# Mutating a helical minibinder against an LPS-assembly lipoprotein

The target is an LPS-assembly lipoprotein from Hyphomicrobiales. Its site combines a long helix, a neighbouring stretch of β-sheet, and shorter helical segments and loops. The binder has 67 residues and lays two helices across this surface.

Target sequence: MSWSRVASSLAALALASGLAGCFQPLYGESAHPGLVEDLRAIEVAPIPARIGHYLGEDLIADLNGTGQTAATPKYRLTVAVSTGTQTPTVNSEINVATSATMTGDATYSLTKVDGGAEVVKGAASAAAAYDRTTQRYADLRAARDAEIRLARALSQEISLRLASALAAKTP

Starting binder: DDEEREERKRRLREFFQRMFKRFRENRRDFQEYYYNHPDAREVFEEQRQRYYEQYQFLQELYRRFFQ

Folding the sequences together gives this model.
């Protein structure tokens, strides 16, 4: 028990070298207010278009976890997103496309609310595919589902880049 | 003090759990379409590479906090 508990504690301490504050300031919390608190302090500016609504909602959920922006934000995230759809002519005999691929390219900028200093900027890209159909309602719904999946993928990449940038920041 | 530190650790763990969960969901949805759409192979292979890189990136970020 004792040696295996010590070994388990050492392994947990090694895994949690960012968790334990008892012996090591490895977590960095003494040097800055904490990653999650910074992420929750990001205000996501409205993003135009339907995909922008999906992307904005996903970013808030990914960054905050509660779906709510901070009452007093420290940072403002602005995102510009553009999409393109490739609708190949897959069956020229009946002139019906069988699939489509939606691509999305986003640029983002994180700035401090006070003073407007840029913290990080970058780009993200993703693609999503869907089945085409001659039934109009089903075709529209498939395209909307692809937009939702595209927005999720863009949000994931942007959120990770923001977390990395804020985690690397020192006060 | 100790309560605040433990709460911060918990929130950080929840953040990474959320990120890994979202990644798995996004990859699963992509894989479902990947196997059913061989006609868009080039686009899907590019996206597969992005998911691989994103997973490595997420793991590296996690290790900065939880080694």
């Amino acid at each position: 028990m004792s040696w295996s508990r010590v070994a388990s504690s050492l392994a947990a301490l090694a895994l949690a070298s960012g968790l334990a504050g008892c012996f090591q300031p490895l977590y960095g919390e003494s040097a800055h207010p904490g990653l999650v608190e910074d992420l929750r302090a990001i205000e996501v500016a409205p993003i135009p278009a339907r995909i922008g609504h999906y992307l904005g909602e996903d970013l808030i959920a990914d960054l905050n976890g509660t779906g709510q922006t901070a009452a007093t934000p420290k940072y403002r995230l602005t995102v510009a997103v553009s999409t393109g759809t490739q609708t190949p002519t897959v069956n020229s005999e009946i002139n019906v496309a069988t699939s489509a691929t939606m691509t999305g390219d986003a640029t983002y900028s994180l700035t401090k609310v006070d003073g407007g200093a840029e913290v990080v900027k970058g780009a993200a890209s993703a693609a999503a595919a869907y089945d085409r159909t001659t039934q109009r309602y089903a075709d529209l719904r498939a395209a909307r589902d692809a937009e939702i999946r595209l927005a999720r993928a863009l949000s994931q990449e942007i959120s990770l880049r923001l977390a990395s940038a804020l985690a690397a920041k020192t006060p | 003090d100790d309560e605040e530190r433990e709460e911060r650790k918990r929130r950080l763990r929840e953040f990474f759990q959320r990120m890994f969960k979202r990644f798995r969901e996004n990859r699963r949805d992509f894989q479902e379409y990947y196997y059913n759409h061989p006609d868009a192979r080039e686009v899907f292979e590019e996206q597969r590479q992005r998911y691989y890189e994103q997973y490595q990136f997420l793991q590296e970020l996690y290790r900065r906090f939880f080694q």

All structures and outcomes here are computed, with a prediction rather than an experiment deciding each comparison. Each trial mutates the parent sequence, meaning the best design so far. Residues belong to the binder unless marked as the target's.

## Trial 1: L58F and Q67L

With L58F and Q67L, the design scores far below the parent sequence. Position 58, in helix 2, rests on target L160 before and after, while terminal position 67 makes no lasting contact. The binder shifts, and D29 loses its salt bridge to target R152. The bulkier ring may fit poorly, but the two effects cannot be separated.

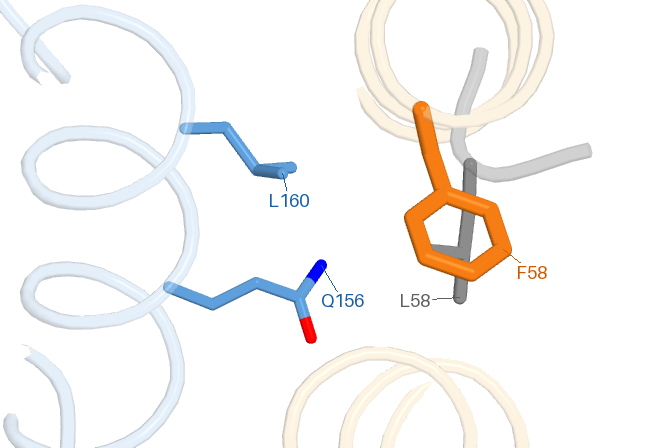
L58F beside target Q156 and L160, with the old side chain gray, the new one orange and target residues blue. Dashes in these pictures mark polar contacts in a single prediction; the discussion ignores those that don't recur across predictions.

## Trial 2: F66V

F66V underperforms in silico. Neither side chain, at the end of helix 2, holds a contact with the target. L12 leaves target L35 and L61 leaves target A163, but the contacts offer no direct explanation.

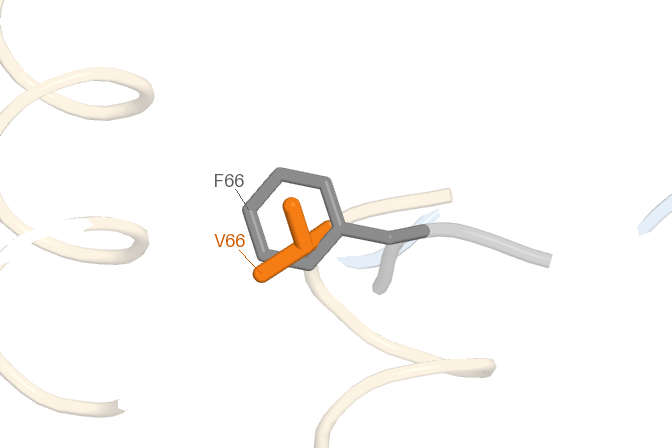
F66V, with the old binder laid onto the new pose and no target residue close enough to draw.

## Trial 3: V43Y

V43Y comes out far behind in the prediction. Valine, early in helix 2, sits against T101 on the target's sheet. Tyrosine gives this up and only grazes target Q86, and the binder moves. The ring is probably too large for such a close approach to the sheet.

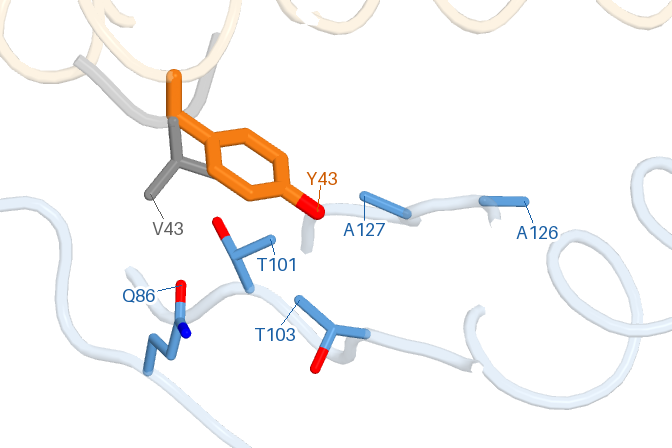
V43Y with target Q86, T101, T103, A126 and A127.

## Trial 4: F15V

F15V scores well below the parent sequence. From helix 1, phenylalanine lies against target L39 and A163, whereas valine just brushes target V36 and L39. This hydrophobic patch appears to need a side chain large enough to span it.

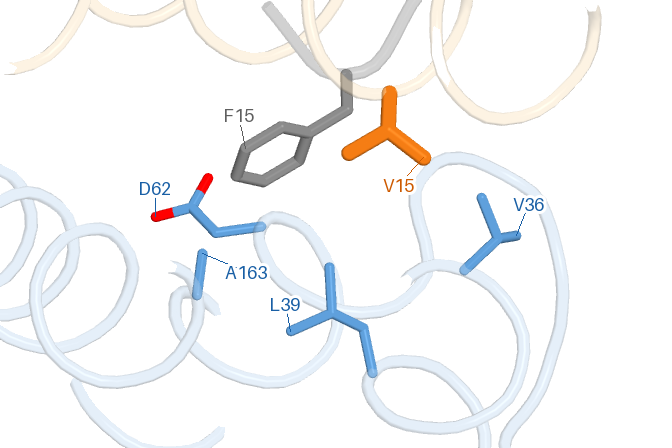
F15V with target V36, L39, D62 and A163.

## Trial 5: Q54L and F66Y

Together, Q54L and F66Y score level with the parent sequence and are not kept. In helix 2, Q54 touches target L160, and leucine extends this to target Q156 and E157. Y66 skims target P25 and Y27 as the pose shifts. The broader contact brings no net predicted gain.

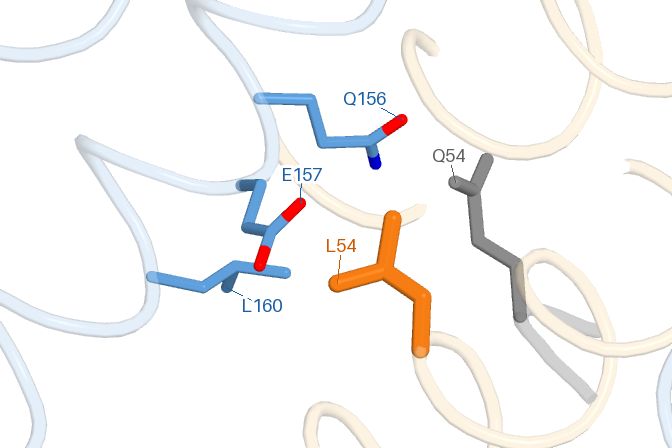
Q54L with target Q156, E157 and L160.

## Trial 6: K9R and F23Y

K9R with F23Y leaves the prediction essentially unchanged. Both are conservative swaps in helix 1. Position 9 stays positive and has no stable partner, and either ring at 23 only grazes target Q156, so there is little to gain or lose.

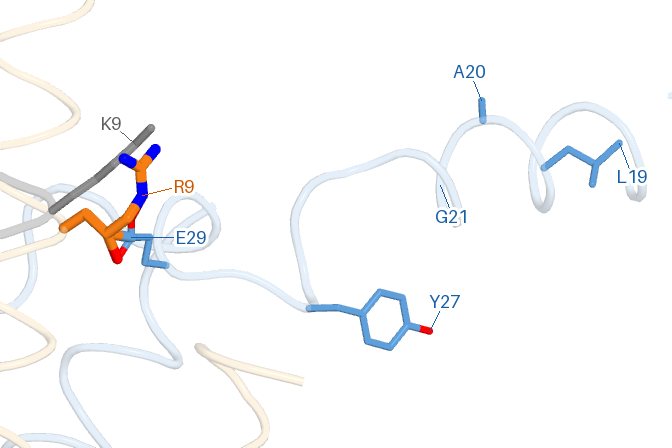
K9R with target L19, A20, G21, Y27 and E29.

## Trial 7: Q67G

Q67G makes no appreciable difference in silico. The last residue has no persistent target contact with or without a side chain. L12 again leaves target L35, so that loss need not be costly.

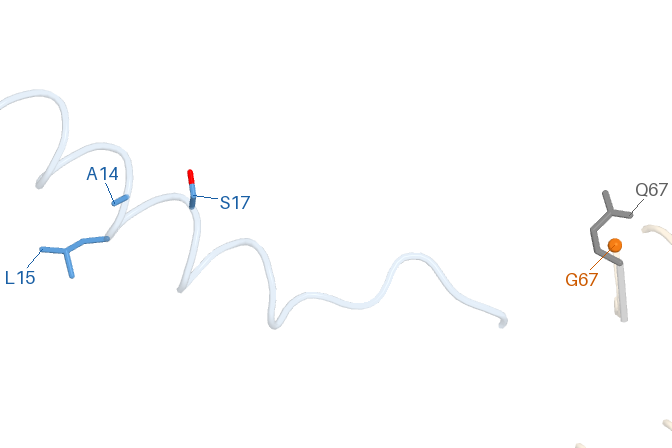
Q67G with target A14, L15 and S17.

## Trial 8: F15W and Q47E

The pair F15W and Q47E comes out ahead in the prediction and is carried forward as the new parent sequence. Tryptophan still covers target L39 and A163 and adds a hydrogen bond to the backbone of target D62, as its ring NH allows. R18 loses its own bond to that backbone.

In helix 2, E47 keeps glutamine's hydrogen bond to the target A127 backbone and now packs against that residue as well as target A126. Either mutation, or both, could supply the gain.

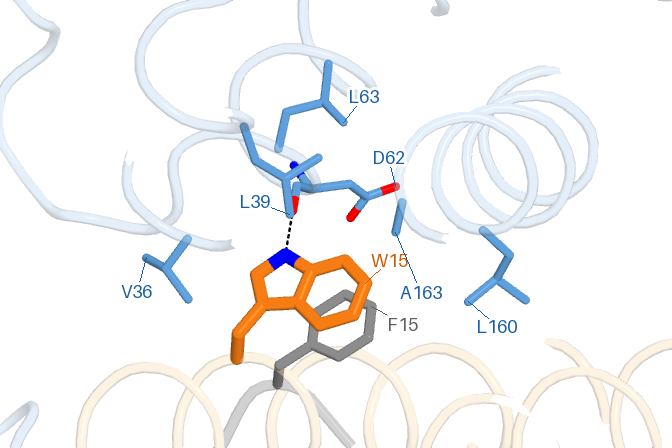
F15W with target V36, L39, D62, L63, L160 and A163.

## Trial 9: E47K

E47K scores below the new parent sequence. Lysine still lies along target A126 and A127, but trades the A127 backbone hydrogen bond for one to target S125. Glutamine and glutamate can both accept a bond from a backbone NH and lysine cannot, which may explain the drop.

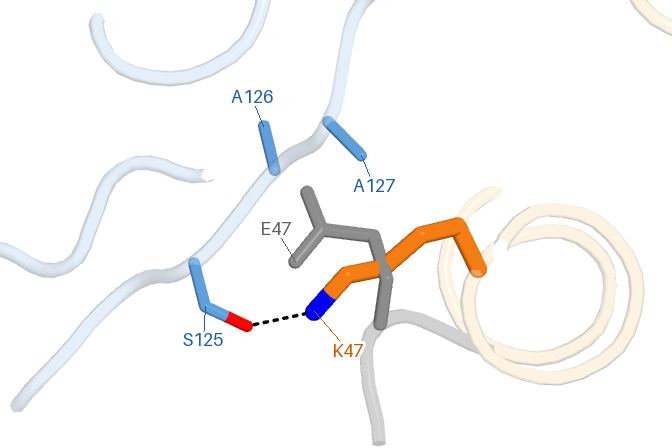
E47K with target S125, A126 and A127.

## Trial 10: R18F and Q54R

R18F and Q54R together finish about even with the parent sequence, which stays. In helix 1, R18 only skims target N64 and G65, while phenylalanine settles against target A61, D62 and G65. R54 exchanges packing on target L160 for a salt bridge to target E157 and a hydrogen bond to the target S125 backbone. These contacts may add little, or the two mutations may cancel.

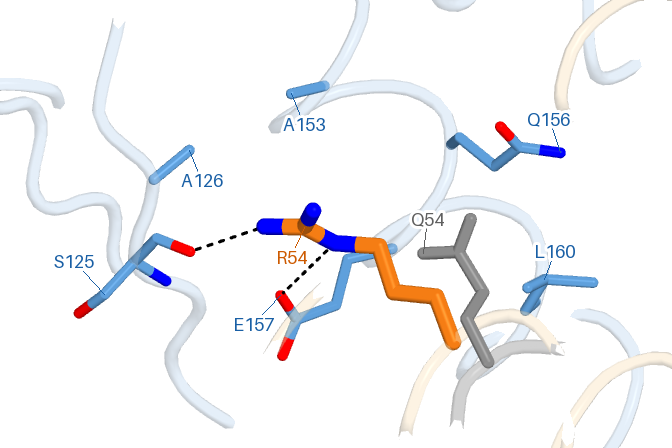
Q54R with target S125, A126, A153, Q156, E157 and L160.

## Trial 11: Y51S

Y51S falls behind in the prediction. The helix 2 tyrosine has only a glancing contact with target A153, and serine has none. Q54 also comes away from target L160, so the ring may help by supporting its neighbours.

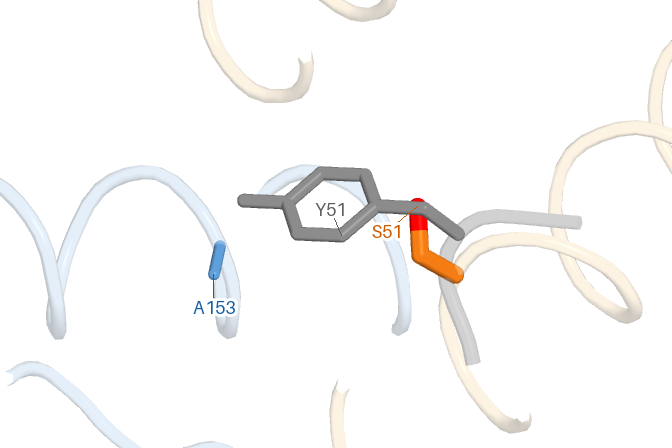
Y51S with target A153.

## Trial 12: E47M

In silico, E47M underperforms by a wide margin. Methionine preserves the packing on target A126 and A127 but loses the backbone hydrogen bond, and Q54 slips off target L160. Unlike lysine, it makes no substitute bond. Packing alone seems insufficient beside this strand's polar backbone.

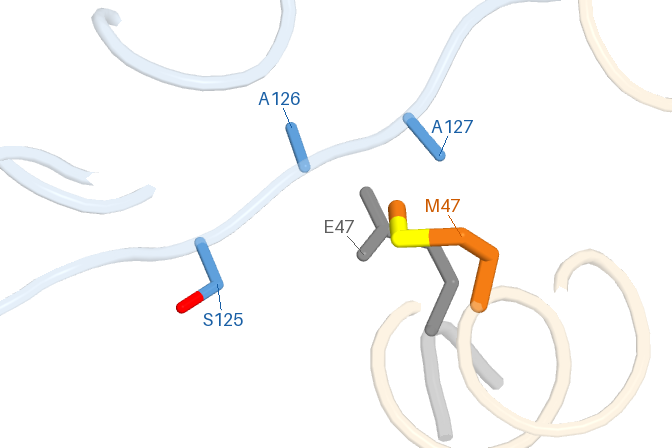
E47M with target S125, A126 and A127.

## Trial 13: R22K

R22K scores about the same as the parent sequence, so arginine stays. Both side chains reach from helix 1 to form a salt bridge with target D62, and either positive group appears to serve.

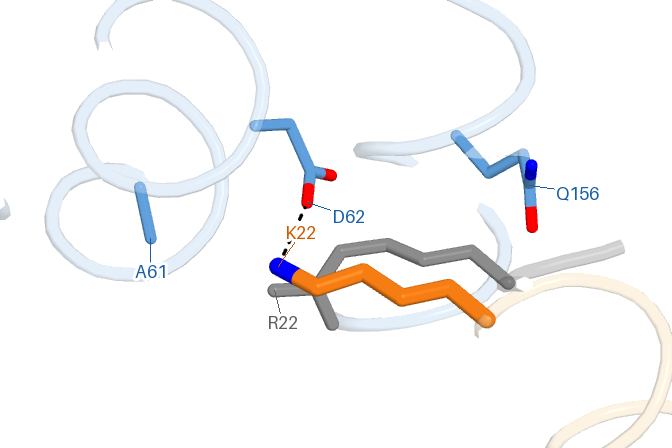
R22K with target A61, D62 and Q156.

## Trial 14: Y62I and F66Y

Combining Y62I with F66Y puts the design far behind in the prediction. Neither helix 2 position has a stable contact beforehand. Afterwards, I62 grazes target C22 and L26, and Y66 lies against target L26, G28, E29 and S30. The binder shifts, pulling E47 off target A126 and bringing D39 near the like-charged target D131.

F66Y was part of a neutral pair in trial 5, so suspicion falls on Y62I or the combination, though the parent sequence has changed since then.

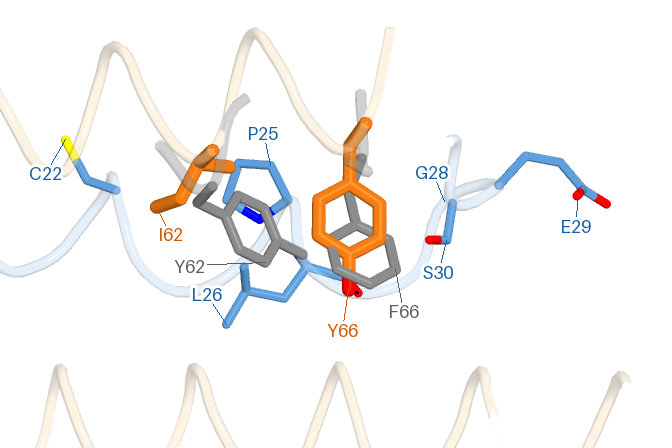
F66Y and Y62I with target C22, P25, L26, G28, E29 and S30, the old binder laid onto the new pose.

## Trial 15: F57E

F57E outperforms the parent sequence in silico and replaces it. The helix 2 phenylalanine rests on target L160 and S164. Glutamate keeps the L160 contact and forms a salt bridge with target R161, a charge the ring could not complement.

The pose also adjusts: F44 gains target T101 and A127, and F23 gains target Q156, while M19 loses target Q156 and L160. The salt bridge is a plausible source of the gain, perhaps helped by this reseating.

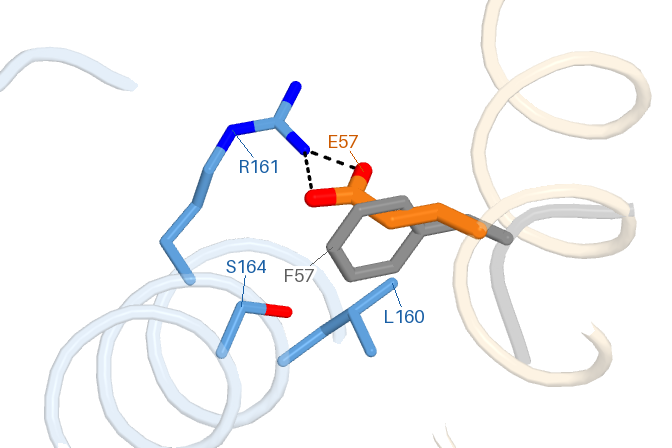
F57E with target L160, R161 and S164.

## Trial 16: Y34F

With Y34F, the prediction hardly moves. Neither ring, late in helix 1, keeps a contact with the target, so the hydroxyl seems dispensable. The parent sequence retains tyrosine.

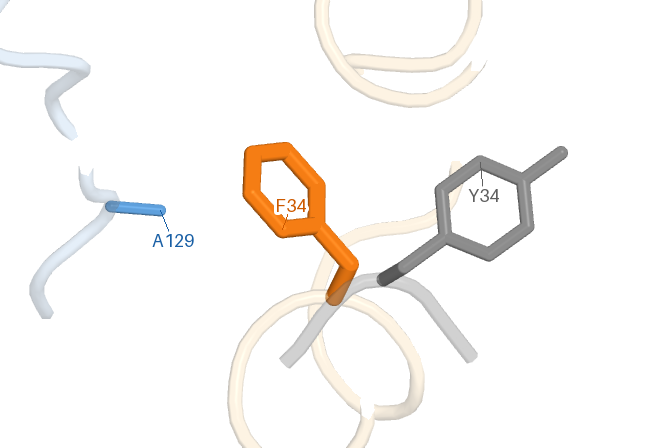
Y34F with target A129.

## Trial 17: Y34F and H37L

Y34F paired with H37L scores on a par with the parent sequence and is not adopted. In the loop between the helices, H37 hydrogen-bonds to target D131, whereas leucine packs against target S99 and A129. F34 now lies along target A127 to A129, while Y33 loses target A129 and Y130. The new packing may roughly repay what is lost.

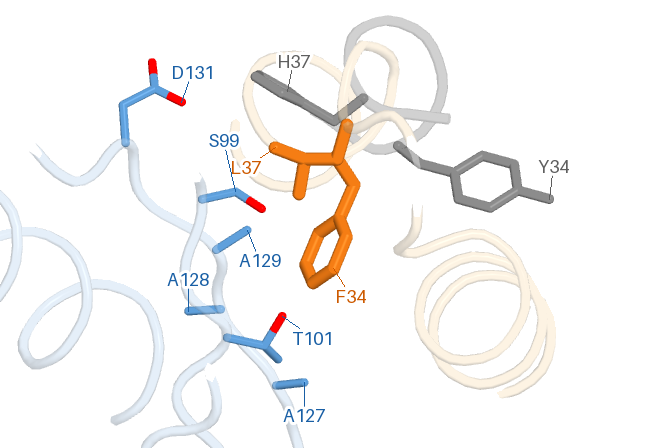
H37L and Y34F with target S99, T101, A127, A128, A129 and D131.

## Trial 18: Q54N

Q54N comes out behind in the prediction. In this parent sequence, glutamine hydrogen-bonds to target Q156 and packs against target E157 and L160. Asparagine replaces all this with a hydrogen bond to target R161. Leucine and arginine were tolerated here, each alongside another mutation, so asparagine may suffer from having neither leucine's hydrophobic surface nor the reach of glutamine and arginine.

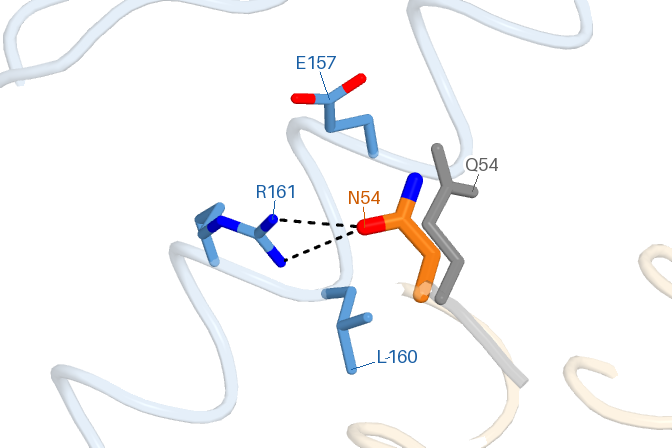
Q54N with target E157, L160 and R161, the old binder laid onto the new pose.

## The final design

The best design is that of trial 15, carrying F15W, Q47E and F57E. It scores above the starting binder and its interface is predicted with confidence, though real binding is untested.

Final binder: DDEEREERKRRLREWFQRMFKRFRENRRDFQEYYYNHPDAREVFEEERQRYYEQYQELQELYRRFFQ

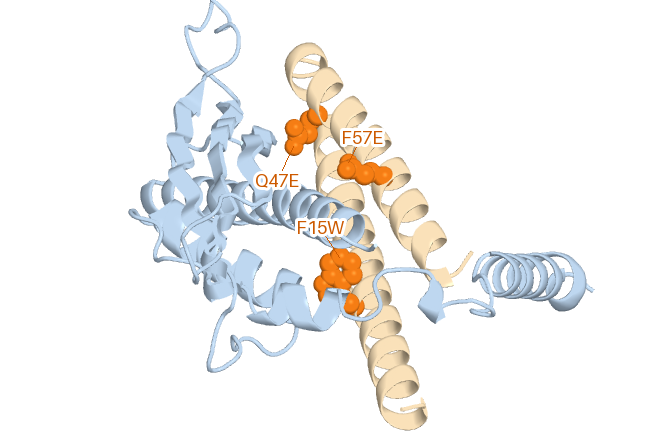
The final complex, with the target pale blue, the binder pale orange and side chains that differ from the start as orange spheres.

## What this target wants

On helix 1, the predictions favor a large aromatic at 15 over target L39 and A163, with tryptophan also able to bond to the target D62 backbone. Arginine or lysine at 22 pairs with that aspartate's charge.

Along the target's sheet, they favor a compact residue at 43 and a hydrogen-bond acceptor, glutamate or glutamine, at 47 for the target A127 backbone. Y33 and F44 add aromatic packing in the model.

Along the target's long helix, they favor glutamate at 57 opposite target R161, and a side chain at 54 with enough reach or hydrophobic surface, such as glutamine. L58, L61 and F65 continue the modelled contact from target L160 to A167.

The predictions disfavor valine at 15, tyrosine at 43, lysine or methionine at 47, and asparagine at 54. Shrinking the aromatics at 51 and 66 also costs, despite their scant contact. L58F and Y62I deserve caution, although each was tried only in a pair. Extra contacts alone do not reliably improve predicted binding.